Researcher: The target is an RTX toxin-activating lysine-acyltransferase. Its site spans a helix, neighbouring strands and loops, mixing hydrophobic and basic side chains. The starting design is a 65-residue minibinder.

Target: MQPNTVDAQALGLAMQLLFKTDRKRFSIAAAYVWLWPAIRLGQLVTIEDEDGVWTGYALWAYLTPETANHLVLQDPPFLPISDWNEGDQLWILDFVAIPGHHRRLARALRHRLRPHFKQAHRLVRDKTGAMLGTKTYTLRKDG

Starting binder: MEEDLSPEERAALAELRRRLREVLDEIRRSGPTPELEERVRDIAFDIYFYFDGPVGDEEYVDELL

Computed backbone of the complex, before any changes:
Amino acid sequence: MQPNTVDAQALGLAMQLLFKTDRKRFSIAAAYVWLWPAIRLGQLVTIEDEDGVWTGYALWAYLTPETANHLVLQDPPFLPISDWNEGDQLWILDFVAIPGHHRRLARALRHRLRPHFKQAHRLVRDKTGAMLGTKTYTLRKDG
Amino acid sequence: MEEDLSPEERAALAELRRRLREVLDEIRRSGPTPELEERVRDIAFDIYFYFDGPVGDEEYVDELL
């Protein structure tokens, strides 16, 4: 029930990565509200170097259509932790990597998500976190 | 990965690459704009995420993502 050292360590590794990217402009509160639910729910994927330092992460949630509509109408976007796992719509909420590592992160994300859904949505934000729009992807069938 | 694509999927990937090249050529010709850079970002993510394929000009493209 209680957060453990592993979850706290993951948050620390995420913050080290954010500091190396344009996401360093996030407030501590803004970074926490996206990262903590994903870490607690296990709705993230990472790529790492040989020392276990994160070189990228991506986050997702499972939203109802109602929650998704509310999310995309907000500026800045906000998603209460209670809403992260309520529905069947797969939403990619963040996608962050050291330059040069984005293909590897996208591969990891696709492999992690592929068995579960035929469609994914992506929240597209600028480097300050402001809403730019959304995208929808049709994932390939697994057979 | 790319060899596993259906003919329809291969055509979609080829079209994404063609469109990306057109946008990159326009940027080289006339300089970037926020709209052109957004197009690069969107197309590159589609290629990386949906197809697990290279995009070319990765130094510039990755800096936009």

Modeller: Every structure and binding outcome here is a computer prediction, not a measurement. Each round modifies the best design so far and is judged against it. Substitutions are always in the binder, and residues numbered above 65 are the target's.

Researcher: Consider Y50D. In helix 2, Y50 lies against the target's T138 and R140, with backbone-mediated hydrogen bonds to R110 and T138. Does the substitution raise, lower or preserve binding?

Modeller: It lowers predicted binding sharply, leaving no reliable placement for the binder. Aspartate may be too short to reach the strand that tyrosine touches.

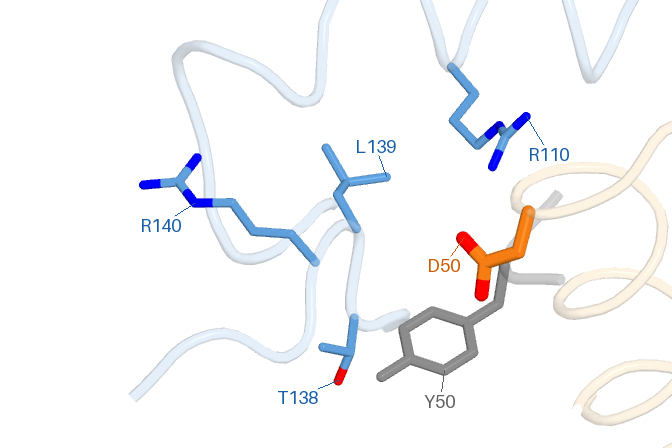
Y50D beside R110, T138, L139 and R140, with the old side chain gray, the new one orange and target residues blue. Each close-up shows one of several predicted models, with close polar atoms joined by dashes; a bond that most other predictions lack is treated as absent in the text.

Researcher: F45, also in helix 2, rests on the target's F95, R122 and Y137. So if I introduce F45D, does binding go down?

Modeller: Yes, predicted binding drops steeply, and no convincing complex forms. A small charged group probably cannot replace a ring among aromatic neighbours.

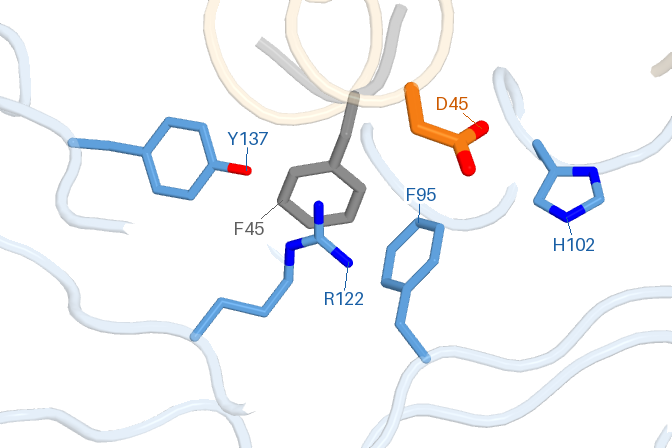
F45D with target residues F95, R122 and Y137.

Researcher: F45Y alters that same ring, while Y48R replaces a helix 2 tyrosine touching the target's H102 and R103. Would dropping this pair mean missing a better binder?

Modeller: No, predicted binding declines greatly, and the binder's position is uncertain. The added hydroxyl might fit poorly, or arginine might repel R103, but their effects cannot be separated.

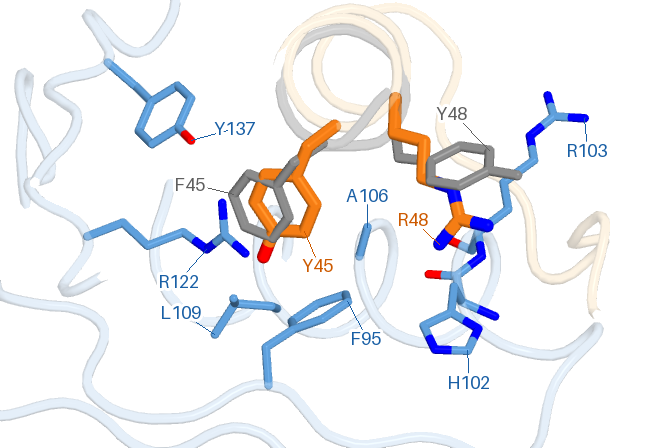
F45Y and Y48R overlaid on the earlier pose, near target F95, H102, R103 and Y137.

Researcher: M1, in the opening loop, has no lasting target contact. Will the target be bound less tightly after M1F?

Modeller: Yes, less tightly in the prediction. F1 finds no steady partner either. Elsewhere, D52 loses its bonds to the target's R103 and D62 its hydrogen bond to G100, while F45 gains contact with L109 and Y48 with A106. Nothing at position 1 explains those shifts.

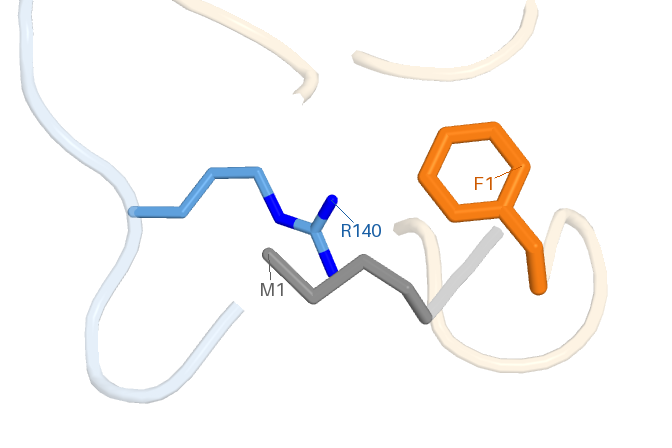
M1F near target R140, with the old binder overlaid on the new pose.

Researcher: Consider F49Q. F49 reaches from helix 2 in among the target's I92, L109, R110, Y137 and L139. Does binding rise, fall or hold?

Modeller: It is predicted to fall a long way, with no dependable docking. A polar amide probably suits this largely hydrophobic pocket poorly.

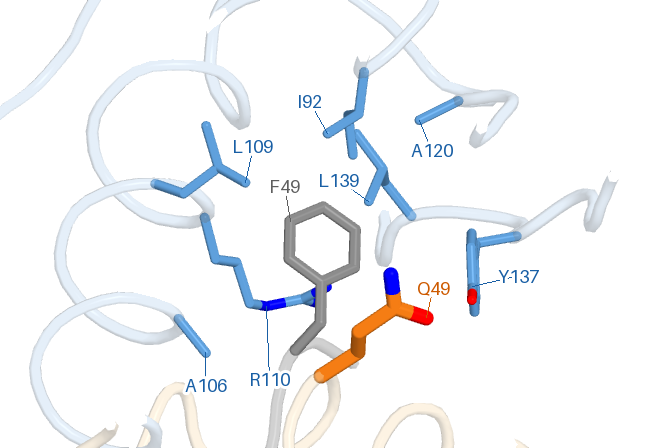
F49Q overlaid on the earlier pose, among target I92, L109, Y137 and L139.

Researcher: D42, in helix 2, touches the target's K135. If I introduce D42A along with F49R at the pocket position, does binding go down?

Modeller: Yes, modelled binding drops heavily, and no clear arrangement emerges. Burying arginine near the target's R110 is a plausible cause, though D42A may contribute.

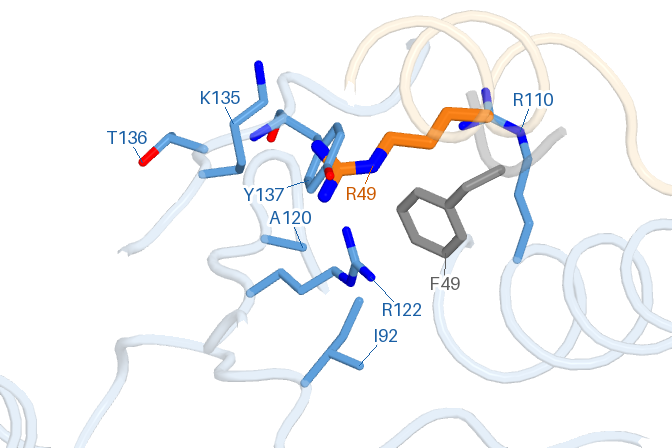
F49R overlaid on the earlier pose, near target I92, R110, A120 and Y137.

Researcher: F49V changes the pocket residue, and D52Q changes a loop residue that forms salt bridges with the target's R103 and R107. Would skipping this pair cost me a better binder?

Modeller: No, expected binding is far weaker, without a trustworthy pose. Valine may underfill the pocket and glutamine cannot form salt bridges, so either could be responsible.

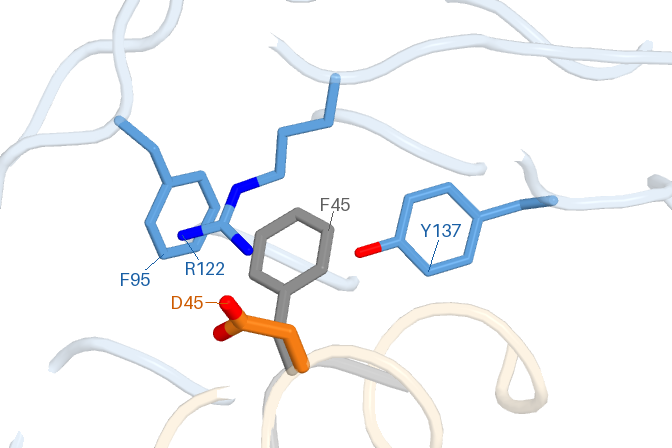
F45D overlaid on the earlier pose, near target F95, R122 and Y137.

Researcher: Before that pair in the order of rounds comes F45D with G53W. F45 lies on the target's F95, R122 and Y137, while the loop residue G53 only grazes R103. Will the target be bound less tightly with those two?

Modeller: Yes, much less tightly by prediction, again with no settled placement. F45D does that alone, so this says little about tryptophan. Neither this pair nor F49V with D52Q is carried forward.

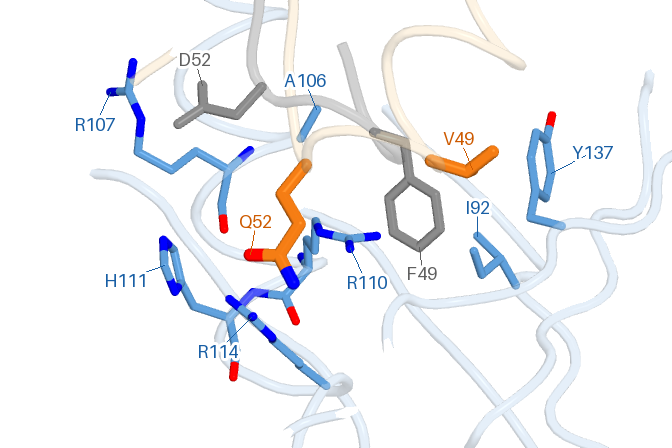
F49V and D52Q overlaid on the earlier pose, near target I92, R107, R110 and Y137.

Researcher: Consider Y50E, replacing the tyrosine that leans on the target's T138 and R140. Does it raise, lower or preserve binding?

Modeller: It raises predicted binding and joins the best design so far. E50 keeps the hydrogen bonds to R110 and T138 but rests against Y137 instead. Glutamate has the same charge as aspartate, so its extra reach probably makes the difference.

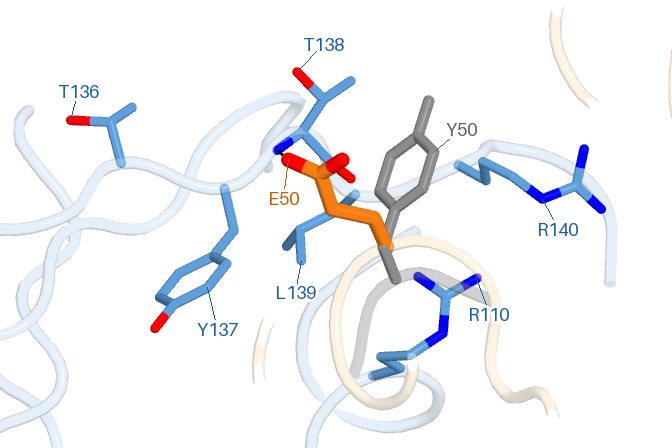
Y50E with target R110, Y137, T138 and R140.

Researcher: Besides its salt bridges to the target's R103 and R107, D52 makes a backbone hydrogen bond to R103. So if I introduce D52Y, does binding go down?

Modeller: Yes, computed binding drops severely, and the binder has no well-defined position. Those arginines probably favor a compact negative partner over a bulky neutral ring.

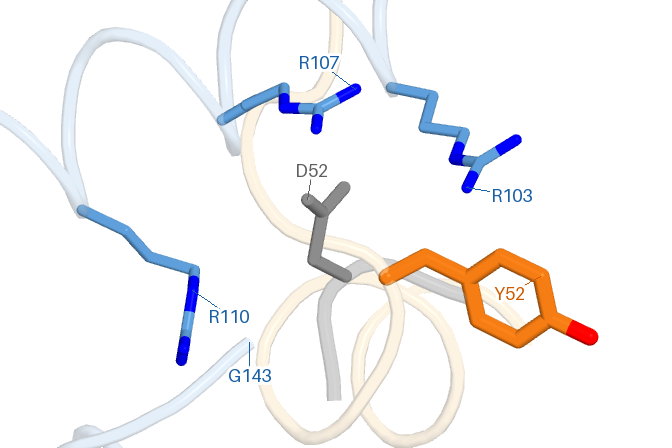
D52Y overlaid on the earlier pose, near target R103, R107 and R110.

Researcher: L5, in the opening loop, touches the target's R140, and F49 sits against I92, L109 and Y137. Would leaving out L5W with F49Y mean missing a better binder?

Modeller: No, predicted binding declines greatly. W5 moves to the target's K141, Y49 still occupies the pocket, and E37 gains a salt bridge to K127. However, E9 stops leaning on R140 and E50 loses its backbone hydrogen bond to R110. A buried hydroxyl or the bulkier loop residue could be the cause.

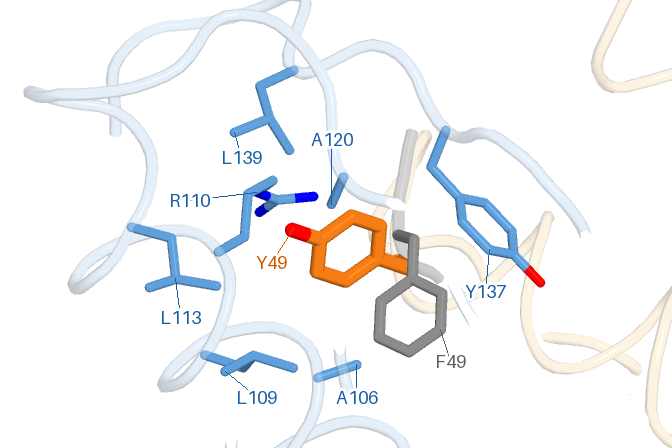
F49Y among target L109, R110, Y137 and L139.

Researcher: E9, in helix 1, lies against the target's R140 and forms a salt bridge with it. Will the target be bound less tightly after E9Q?

Modeller: Yes, far less tightly in the model. Q9 has no stable contact, and the binder shifts. Since glutamine is similar in size, the lost charge is the likely reason.

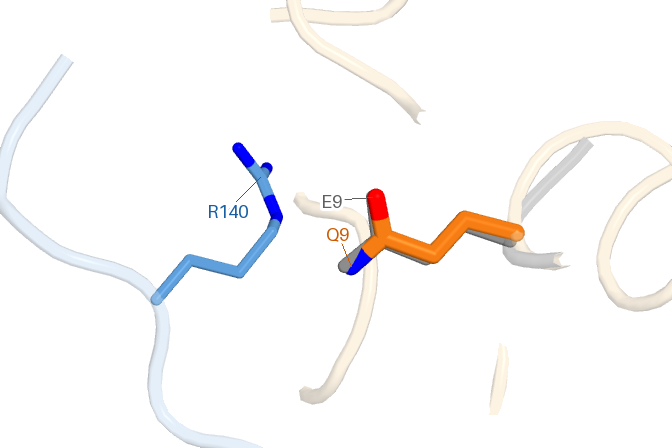
E9Q near target R140, with the old binder overlaid on the new pose.

Researcher: Consider G53A, at the loop glycine that just brushes the target's R103. Does binding rise, fall or hold?

Modeller: Predicted binding rises, so G53A is carried forward with Y50E. Alanine also hardly meets R103, and E50 loses its hydrogen bond to T138, so the contacts don't explain the gain. Alanine may stiffen the loop.

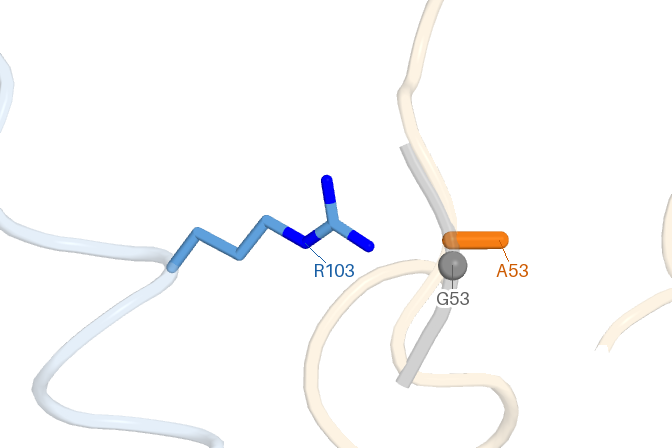
G53A beside target R103.

Researcher: E50 now touches the target's Y137 and makes a backbone hydrogen bond to R140. If I restore tyrosine with E50Y, does binding go down?

Modeller: Yes, it drops in the prediction, although Y50 contacts Y137 and T138 and hydrogen-bonds to R110 and T138. These basic surroundings may prefer a negative charge, provided the side chain is long enough.

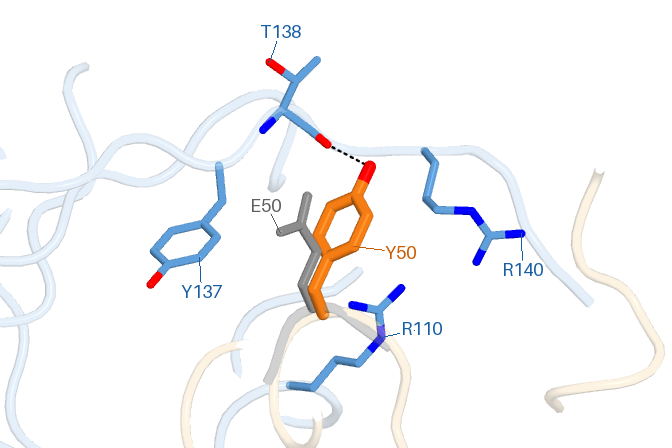
E50Y with target R110, Y137, T138 and R140.

Researcher: Y48 lies across the target's H102 and R103. Would dropping Y48N from the panel mean missing a better binder?

Modeller: No, modelled binding declines. N48 keeps R103 but loses H102, probably because it is too small to span both.

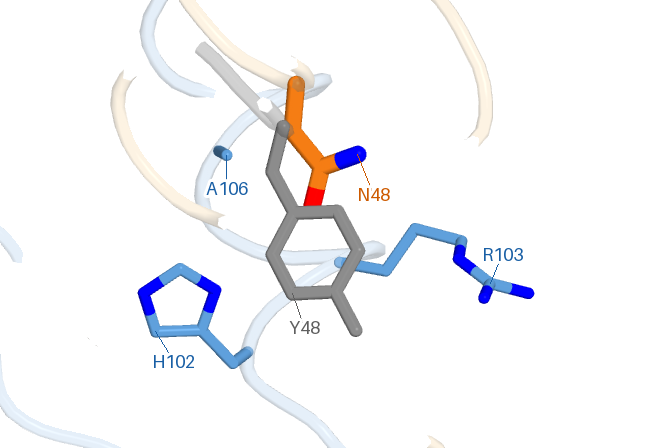
Y48N with target H102, R103 and A106.

Researcher: F49 currently contacts the target's I92, L109, R110, A120, Y137 and L139. Will the target be bound less tightly after F49L?

Modeller: Yes, less tightly as predicted. Leucine keeps the backbone hydrogen bond to R110, but its packing shrinks to Y137 and L139. Hydrophobicity seems to preserve the docking, while the ring fills the pocket better.

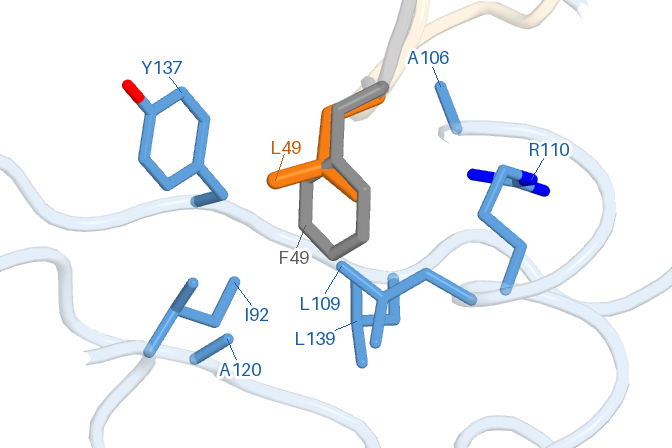
F49L among target I92, L109, A120, Y137 and L139.

Researcher: Consider E38Q with D46E, both in helix 2. E38 touches the target's D126. D46 forms salt bridges with R122 and K135 and a hydrogen bond with Y137. Does the pair raise, lower or preserve binding?

Modeller: It raises predicted binding, and both substitutions are kept. Q38 rests on L132, while E46 only leans on Y137. E50 regains its hydrogen bond to T138, and D52 adds a salt bridge to R110, though D42 loses one to K135. Removing a negative charge near D126 may help, as may the rearrangement, but neither substitution can be credited alone.

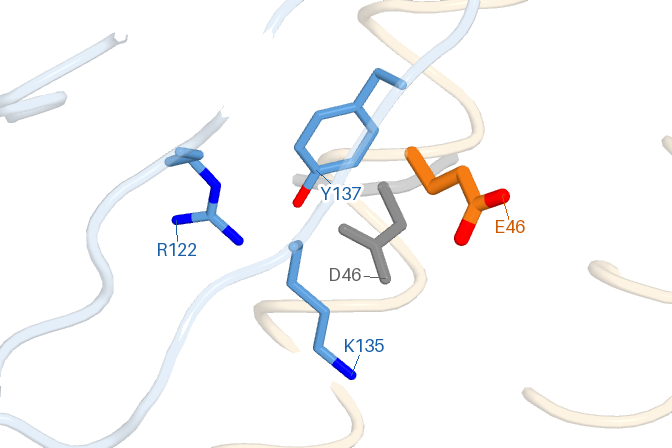
D46E with target R122, K135 and Y137.

Researcher: D42 now forms a salt bridge with the target's R122 and touches K135. So if I introduce D42Q, does binding go down?

Modeller: Yes, computed binding drops. Q42 trades both partners for V124, which probably does not repay the lost charge pairing.

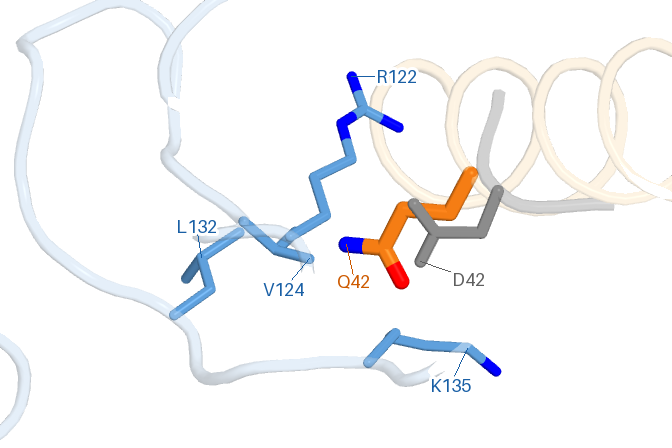
D42Q with target R122, V124 and K135.

Researcher: Q38H changes the residue on the target's L132, and D42P removes that same partner of R122. Would passing over this pair cost me a better binder?

Modeller: No, expected binding declines. H38 touches V124 and L132, and P42 keeps K135 but loses the salt bridge. F45 gains I92, F51 gains R140, and D62 moves from G100 to P99. The missing charge or proline's strain on the helix may outweigh those additions, though histidine's share is unknown.

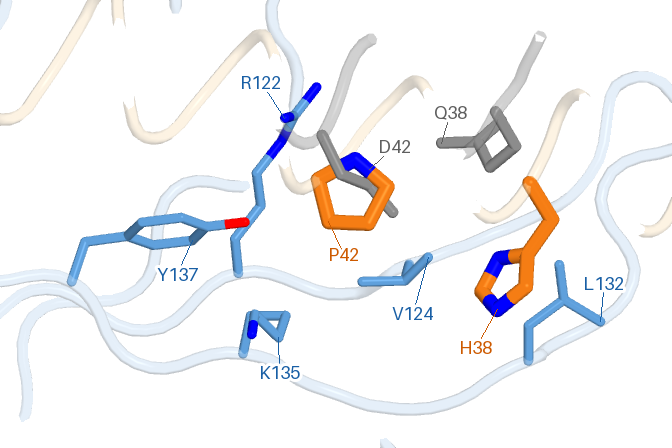
D42P and Q38H with target R122, V124, L132 and K135.

Researcher: Which design comes out best overall?

Modeller: The one carrying E38Q, D46E, Y50E and G53A. It is predicted to bind far better than the starting design, with a confidently modelled interface.

Final binder: MEEDLSPEERAALAELRRRLREVLDEIRRSGPTPELEQRVRDIAFEIYFEFDAPVGDEEYVDELL

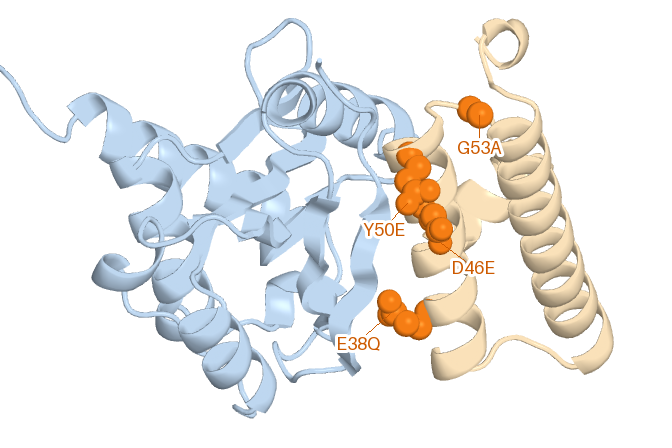
The final complex, with the target pale blue, the binder pale orange and side chains that differ from the start as orange spheres.

Researcher: What does this target want from a binder?

Modeller: The predictions favor an aromatic face on helix 2: F49 in the pocket lined by the target's I92, L109, Y137 and L139, F45 against F95, R122 and Y137, and Y48 across H102 and R103. Around that face they favor acidic residues, with D52 meeting R103, R107 and R110, and D42 meeting R122. At position 50 they prefer glutamate to tyrosine, and strongly to aspartate. E9 also seems worth keeping, although it is not among the final contacts. Alanine is preferred to glycine at 53, and Q38 with E46 is favored as a pair.

They argue against polar or smaller side chains at 49, aspartate at 45, a short amide at 48, and removing the negative charge at 9, 42 or 52.